The target is a Roadblock/LAMTOR2 domain-containing protein, and the binder is an 85-residue minibinder.

Target sequence: MDVSKTEGMVNRLREMQTASPEIEASAVVSVDGLIIASALPAEVEEDRVSAMSAAMLSLGDRIAMELGRGGLEQVYIRGDHGYVILSSIGEEAVLTALAREGAKLGLVFLEMRRAAKDLERILG

Starting binder: GIVVIVIGGKNKEVLRRIRRAFERLAEITDDDEDKDFYRFLASLAEYRMENPDAGPVVVVVEVDDDVDEEEAEIFREILRLQREL

Backbone model:
């Protein structure tokens, strides 16, 4: 991965989190499970990001296989303390995000779709 | 228990019924955060009707065993409807 592309993706992740402060952390993860870029506030540890990425990729693969209804757009997992959200980036990667409890999901939905399109262009 | 809701397919009639079911859930639930969540799910069904080429959205949620019977019936209706998409 080109260092310039990684910087561009990190900047786009930061822009997404600024536009939707309800998104506490985000990462671009390849379909192979590698973190390509991440934007973590100081209080979020890399181990949490790694676990988030692994869980979302495993879930996304199984859901896509079971659906049989075309390419997956997004996955929302509602937990007791917030949301884990996955949005496809073309066919090669996944945008993952942690959103706080009480997040305005309509706004998060729109911003993540826009960010995923921008990230797809950066990945080329 | 864990409920998996898939908002996909191209059948607009069924999508409209699913949207209405989530709107009904939002009307009858007492929890403001659940109301907001169900309204968001209704909006996903509407988005799908307007954007049939978009990929499906999968929603994974836990529904408490003590949920009101009226709410439980609406969830069962949604699960039946999604099989028709």
């Amino acid at each position: 991965m080109d260092v310039s592309k990684t910087e561009g993706m990190v900047n786009r992740l930061r822009e997404m989190q600024t536009a939707s402060p309800e998104i506490e952390a985000s990462a671009v993860v390849s379909v192979d499970g590698l973190i390509i870029a991440s934007a973590l506030p100081a209080e979020v540890e890399e181990d949490r990001v790694s676990a988030m990425s692994a869980a979302m990729l495993s879930l996304g693969d199984r859901i896509a296989m079971e659906l049989g209804r075309g390419g997956l757009e997004q996955v929302y997992i509602r937990g007791d303390h917030g949301y884990v959200i996955l949005s496809s980036i073309g066919e090669e990667a996944v945008l993952t995000a942690l959103a706080r409890e009480g997040a305005k999901l309509g706004l998060v939905f729109l911003e993540m779709r826009r960010a995923a399109k921008d990230l797809e262009r950066i990945l080329g | 228990g864990i409920v998996v809701i898939v908002i996909g397919g191209k059948n607009k009639e069924v999508l409209r019924r699913i949207r209405r079911a989530f709107e009904r859930l939002a009307e009858i639930t007492d929890d403001d955060e659940d109301k907001d969540f169900y309204r968001f799910l209704a909006s996903l069904a509407e988005y799908r009707m307007e954007n049939p080429d978009a990929g499906p959205v999968v929603v994974v949620v836990e529904v408490d065993d003590d949920v009101d019977e009226e709410e439980a019936e609406i969830f069962r209706e949604i699960l039946r409807l999604q099989r028709e998409l």

The site centres on the target strand Q74 to R78, with helices on either side that carry I63 and L67, and L105 and F109. The binder's second strand pairs with this strand through backbone hydrogen bonds, while its second helix lies against target L105 and F109. All structures and outcomes here come from computer prediction, so real binding may differ.

Each variant is built on the incumbent, the best design so far, and compared with it. Mutations are always in the binder.

## Variant 1

What happens with F37L, A54T, R83Y and L85R? Predicted affinity is lower. In the second helix, binder F37 touches target R78, Y83 and L105, whereas leucine reaches only Y83. The new threonine meets target E73, the tyrosine meets target L67, and the terminal arginine finds no steady partner. These gains may not make up for the lost ring. The starting design remains the incumbent.

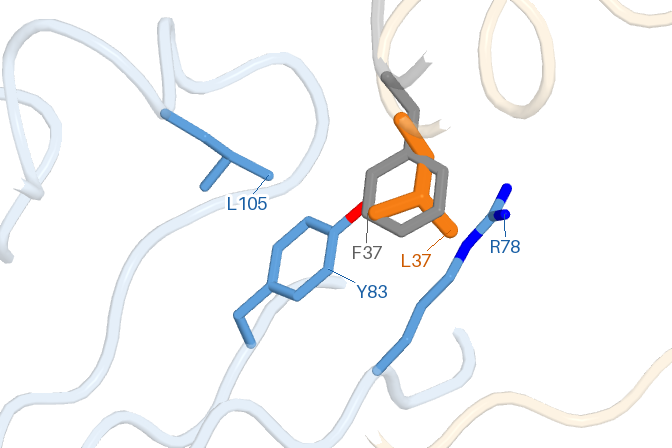
F37L beside target R78, Y83 and L105, with the old side chain gray, the new one orange and target residues blue. Only one of the repeated predictions is pictured each time, with dashes for its possible hydrogen bonds; the text counts only contacts that most of the models share.

## Variant 2

How do P56A, V57I, V58I and V60I in the pairing strand fare? They are predicted to improve binding. Alanine gives up proline's contacts with target L67 and L72, but its backbone bonds to G71 and Q74 as well as E73, plausibly helped by the amide hydrogen that proline lacks. Binder I58 trades target L67 for G60, I63, L72 and V75, suggesting a snug hydrophobic fit. The other two isoleucines keep most of the valines' contacts. No mutation can be credited alone, and all four enter the new incumbent.

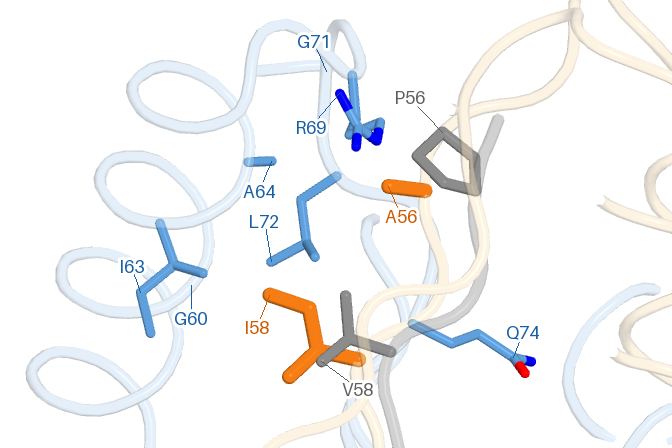
V58I and P56A with target G60, I63, G71, L72 and Q74.

## Variant 3

What do F37Y and Q82H do? Predicted binding is sharply reduced. Tyrosine keeps phenylalanine's partners, and histidine in the third helix keeps the backbone hydrogen bond with target R69. However, binder I60 and V61 both lose their hold on target R78. The added hydroxyl may disturb that end of the strand pairing, though histidine's role cannot be separated.

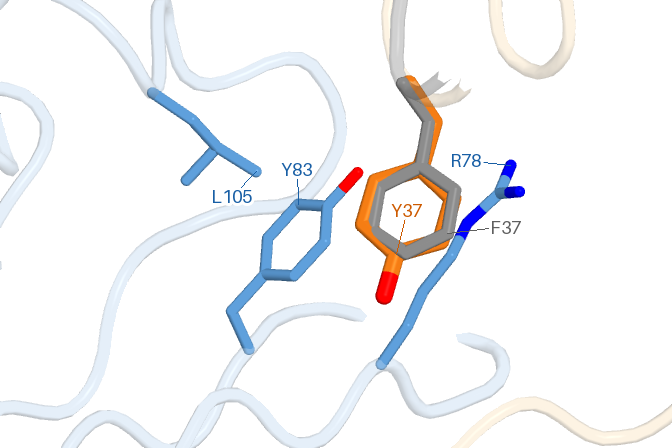
F37Y with target R78, Y83 and L105.

## Variant 4

What comes of F40M with I58Y? The pair is predicted to be very harmful. Binder F40, in the second helix, spans target Y76, L105, G106 and F109; methionine reaches only the first two. Tyrosine at 58 leaves target G60 and I63 for R62 and E66, hydrogen-bonding to the latter. Its ring is probably too large for the space isoleucine fills.

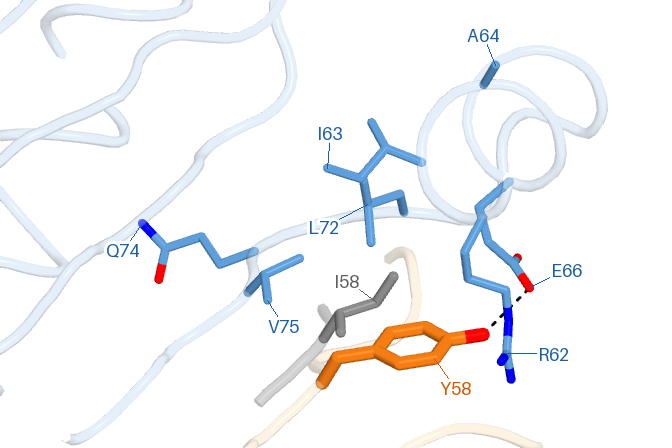
I58Y among target R62, I63, E66, L72 and V75.

## Variant 5

How does the binder respond to F37Q, Y47D, A56Q and R83Y? It ranks far worse, and the prediction cannot place it reliably on the target. Polar side chains replace two interface rings, including binder Y47, which lies against target E73, F109 and R113. Losing that surface is a plausible cause, but there are no dependable new contacts to inspect.

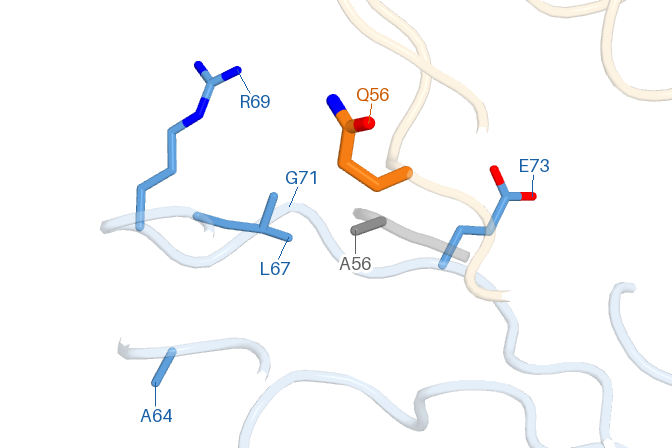
A56Q near target A64, L67, R69, G71 and E73.

## Variant 6

What is the effect of F40L and A56L? Predicted affinity is much lower. Leucine at 40 retains only target L105 from phenylalanine's broad patch. Leucine at 56 keeps the backbone bonds and adds contact with target A64 and R69, while binder V6 loses R69. The underfilled patch at 40 seems the likelier problem.

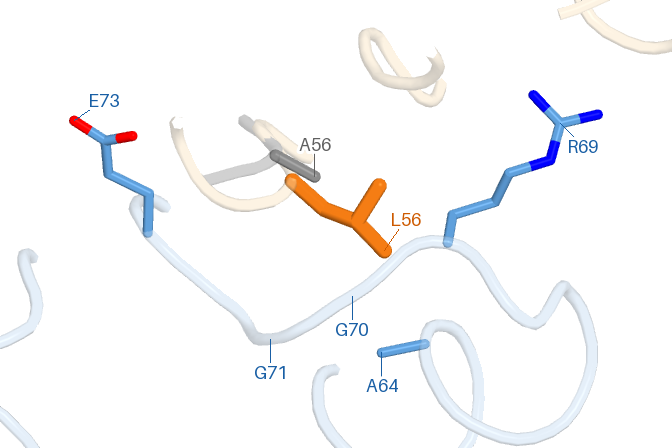
A56L near target A64, R69, G71 and E73.

## Variant 7

What follows from G9L, F40P, A56R and E84D? They are predicted to impair binding severely, leaving the binding geometry uncertain. Proline removes the ring at 40 and may break the helix, while arginine at 56 would bring positive charge near target R69. Binder positions 9 and 84 only graze that residue in the incumbent.

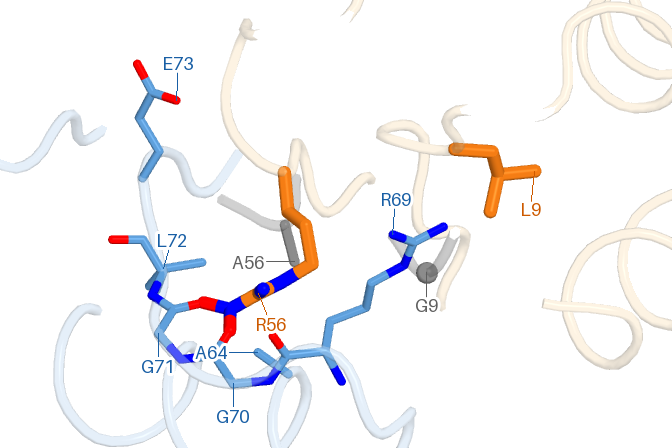
A56R and G9L near target A64, R69, G71 and E73.

## Variant 8

Where do I2V, A56G, I58F and I60V lead? The variant ranks worse. Glycine and valine preserve the strand's backbone bonds, and position 2 stays off the interface. Phenylalanine at 58, like tyrosine earlier, leaves target G60 and I63 and meets E66, again suggesting that a ring fits poorly here. Binder V61 also loses target R78.

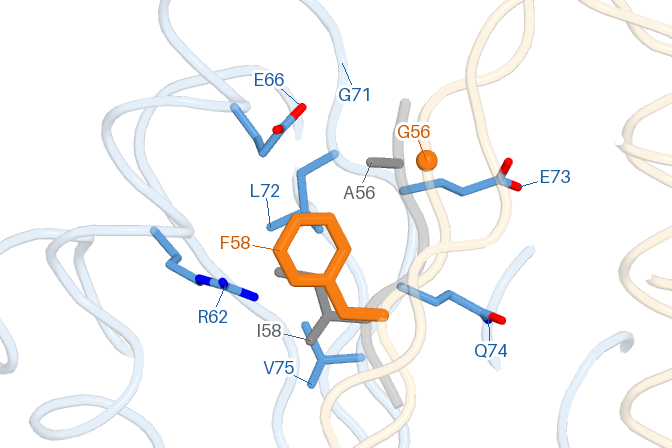
I58F and A56G with target E66, G71, L72 and V75.

## Variant 9

What do L44A and R83W bring? Predicted binding is greatly reduced. Binder L44, in the second helix, rests against target F109, which alanine is too short to reach. Tryptophan in the third helix gains target L67, but this peripheral contact apparently cannot offset a gap in the hydrophobic face.

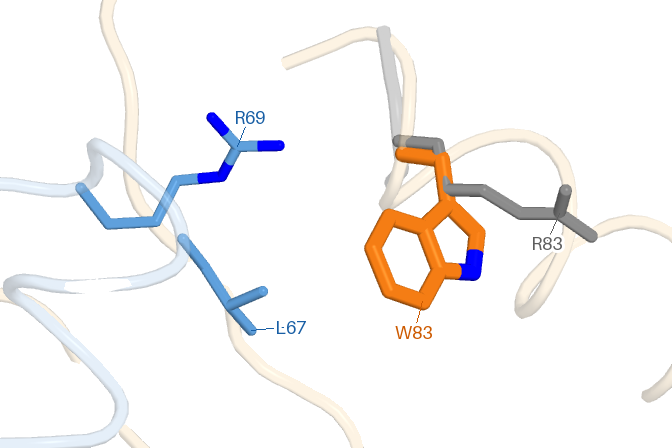
R83W beside target L67 and R69.

## Variant 10

How do D34E and G55I turn out? They are predicted to be strongly harmful. Glutamate keeps the second helix's salt bridge with target R78. Isoleucine, in the loop before the pairing strand, presses against target G71, L72 and E73, which glycine only brushes. Binder A56 and I57 both lose target Q74, so the bulk may pry open the strand pairing.

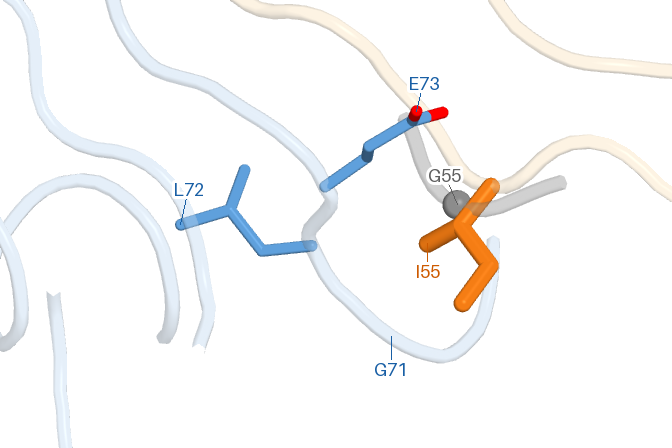
G55I beside target G71, L72 and E73.

## Variant 11

What results from G1M, F22L, A45V and I57V? The variant ranks much worse. The first three positions lie off the interface, and valine at 57 still touches target Q74 and Y76. Yet binder Y47 loses target E73 and R113. The mutated residues' contacts do not explain this; a shift within the binder's own fold is possible.

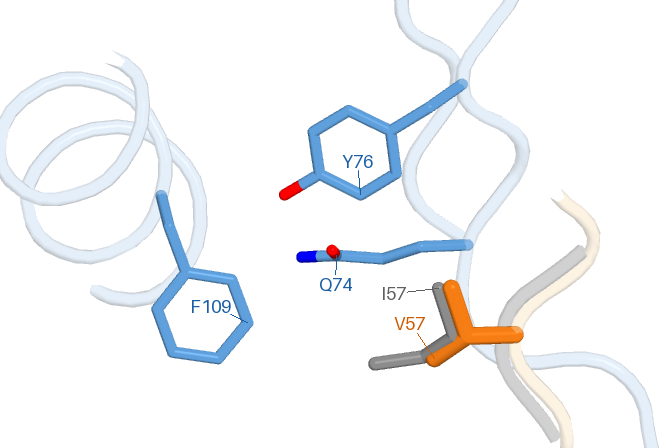
I57V with target Q74, Y76 and F109.

## Variant 12

What about F40L with Y47Q? Predicted affinity is far lower. Leucine again holds only target L105, while glutamine loses tyrosine's hydrogen bond to target E73 and hardly reaches F109 or R113. New polar links form, from binder E33 to target Y83 and G102 and from binder R48 to target E73, but they seem poor substitutes for two rings.

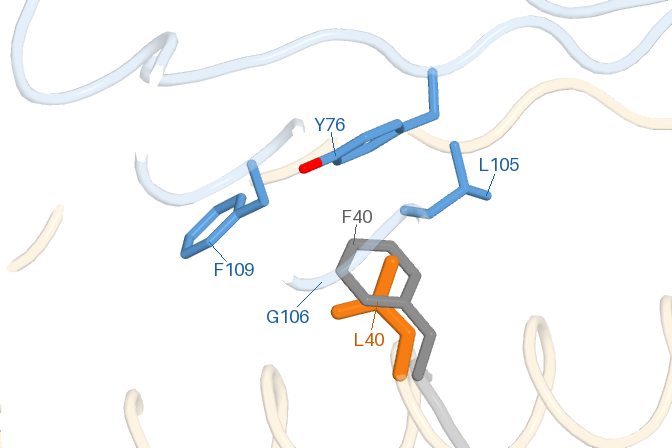
F40L with target Y76, L105, G106 and F109.

## Variant 13

What happens with E33L and V61Y? This pair is predicted to be helpful. Binder E33, in the second helix, sits near target E101, a like charge. Leucine lies against that residue instead, presumably relieving repulsion. Tyrosine at 61 keeps valine's contact with target R78, offering it a broader face, and binder V59 gains target Y76. Either mutation may be responsible, and both join the new incumbent.

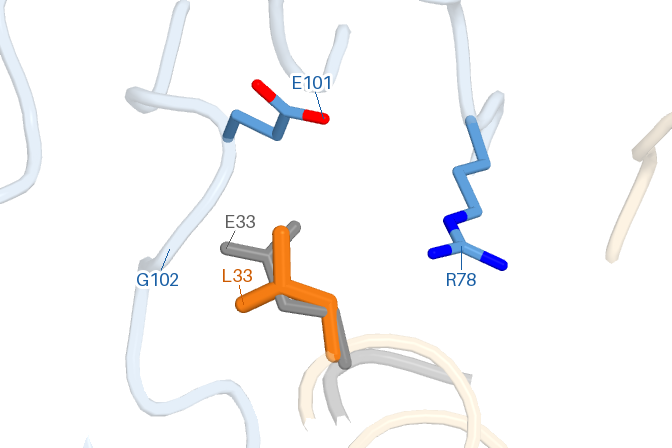
E33L near target R78, E101 and G102.

## Variant 14

How do L33T, F37H, L44N and I60K fare? Predicted binding is drastically reduced, and no trustworthy arrangement of the complex emerges. All four turn hydrophobic interface residues polar, including binder I60, which lies against target I77. Burying such groups is generally costly, though their individual effects are unknown.

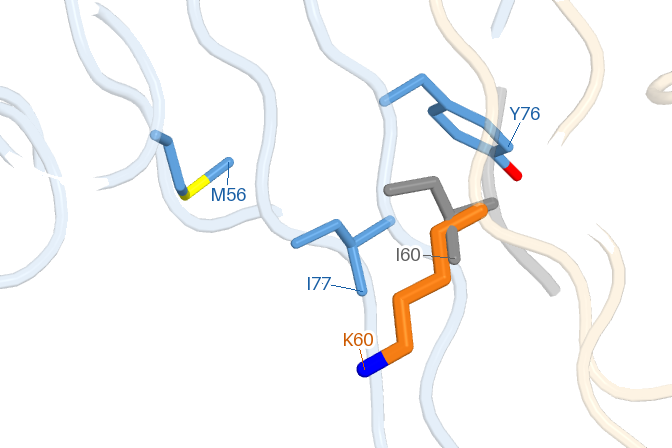
I60K near target M56, Y76 and I77.

## Variant 15

What do G9V, Y47T, I60V and L85I do? They are predicted to impair binding. Valine at 60 keeps isoleucine's partners, and positions 9 and 85 lose only glancing contact with target R69. Threonine at 47 gives up all of tyrosine's contacts, the most likely cost, even though binder R48 forms a salt bridge with target E73.

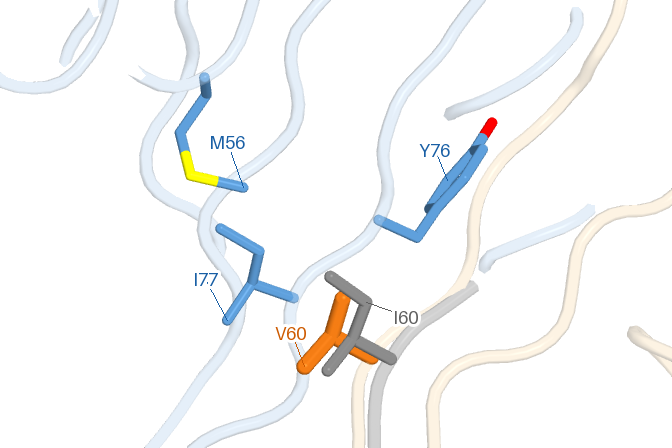
I60V near target M56, Y76 and I77.

## Variant 16

What is the effect of V63I and D68S? Predicted binding is essentially unchanged. These positions, in the second strand and the following loop, make no lasting target contact before or after mutation, which probably explains the tolerance. The incumbent stays.

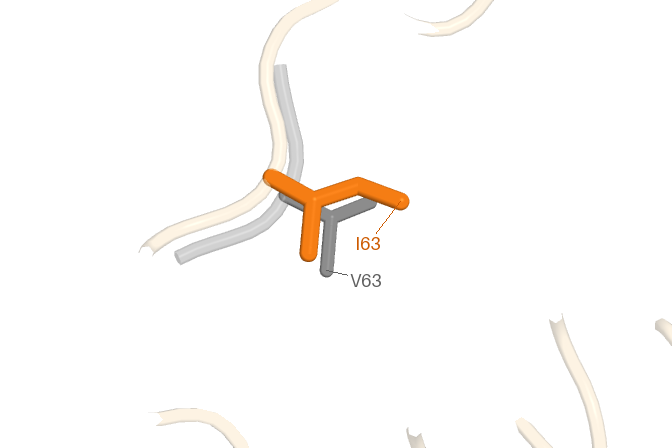
V63I, with no target residue near enough to draw.

## Variant 17

What comes of Y47W, G55N, A56W and I57L? Predicted affinity is lower. Tryptophan at 47 keeps target F109 and R113 but loses E73, and leucine at 57 exchanges target Y76 for E73. Asparagine adds contact with the target's G71 to E73 loop, and tryptophan at 56 reaches target L67 and R69. The extra bulk apparently does not repay the losses.

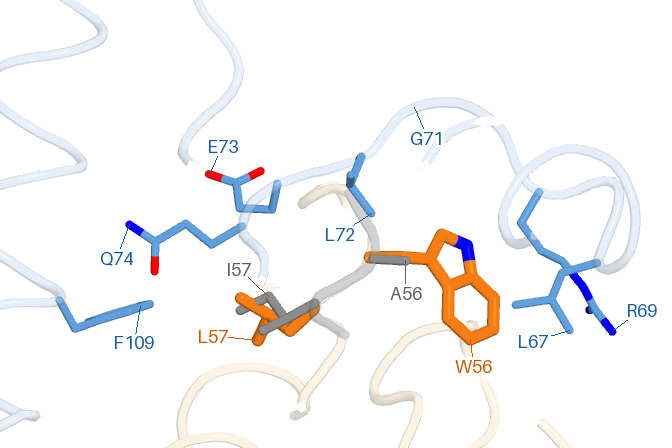
A56W and I57L with target L67, R69, E73 and Q74.

## Variant 18

How does the binder respond to F40H, L44M, Y47F and Q82E? It ranks worse. Histidine hydrogen-bonds to target Y76 but loses G106 and F109, while methionine keeps F109. Phenylalanine retains tyrosine's neighbours without the hydrogen bond to target E73, and position 82 loses its bond with target R69. Several modest losses may add up.

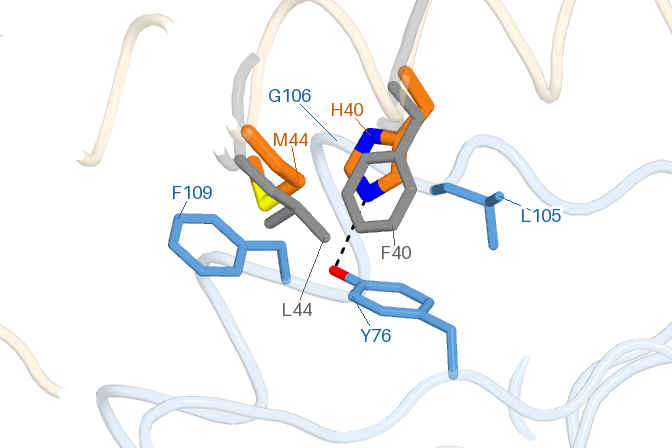
F40H and L44M with target Y76, L105, G106 and F109.

## Variant 19

Where do A56L, I57K, V59I and I60Y lead? They are predicted to impair binding greatly. Leucine again meets target A64 and R69, and isoleucine at 59 keeps target Y76. Lysine leaves that residue and forms a salt bridge with target E73, which binder Y47 loses. Tyrosine at 60 adds target M56, L59 and V75, while binder I58 loses V75. The larger side chains may displace well-fitted neighbours, and binder E62 also ends up near a like charge, target D80.

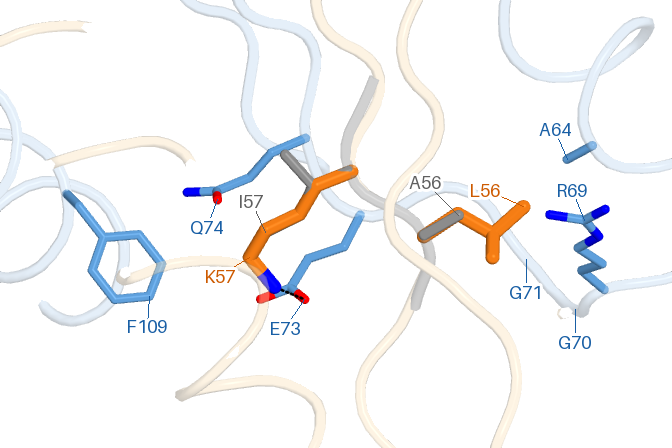
A56L and I57K with target A64, R69, E73, Q74 and F109.

## What the target wants

The best design is variant 13, which carries E33L, P56A, V57I, V58I, V60I and V61Y. It ranks better than the start, and its interface is predicted with confidence.

Final binder: GIVVIVIGGKNKEVLRRIRRAFERLAEITDDDLDKDFYRFLASLAEYRMENPDAGAIIVIYEVDDDVDEEEAEIFREILRLQREL

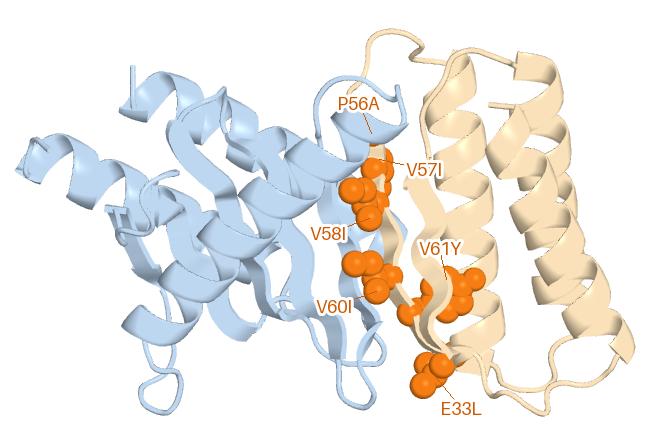
The final complex, with the target pale blue, the binder pale orange and side chains that differ from the start as orange spheres.

Because mutations were tested in groups, preferences at single positions are inferences. The predictions favor a binder strand whose backbone pairs with the target from G71 to R78. It does best with glycine leading in at 55, a small alanine at 56, and isoleucines at 57, 58 and 60, with 58 fitting against target G60, I63, L72 and V75. Tyrosine at 61 is accommodated beside target R78.

On the second helix, the predictions favor phenylalanines at 37 and 40 and leucine at 44, covering target Y76, Y83, L105 and F109. Tyrosine at 47 supplies both a ring for target F109 and R113 and a hydrogen bond to E73. At the other end of this helix, the best design keeps binder D34 paired with target R78 and places an uncharged residue at 33 beside target E101.

The predictions argue against shrinking this hydrophobic face or making it polar, against rings at 58, and against bulk at 55 and 56. Added contacts at the rim do not rescue variants that lose central ones.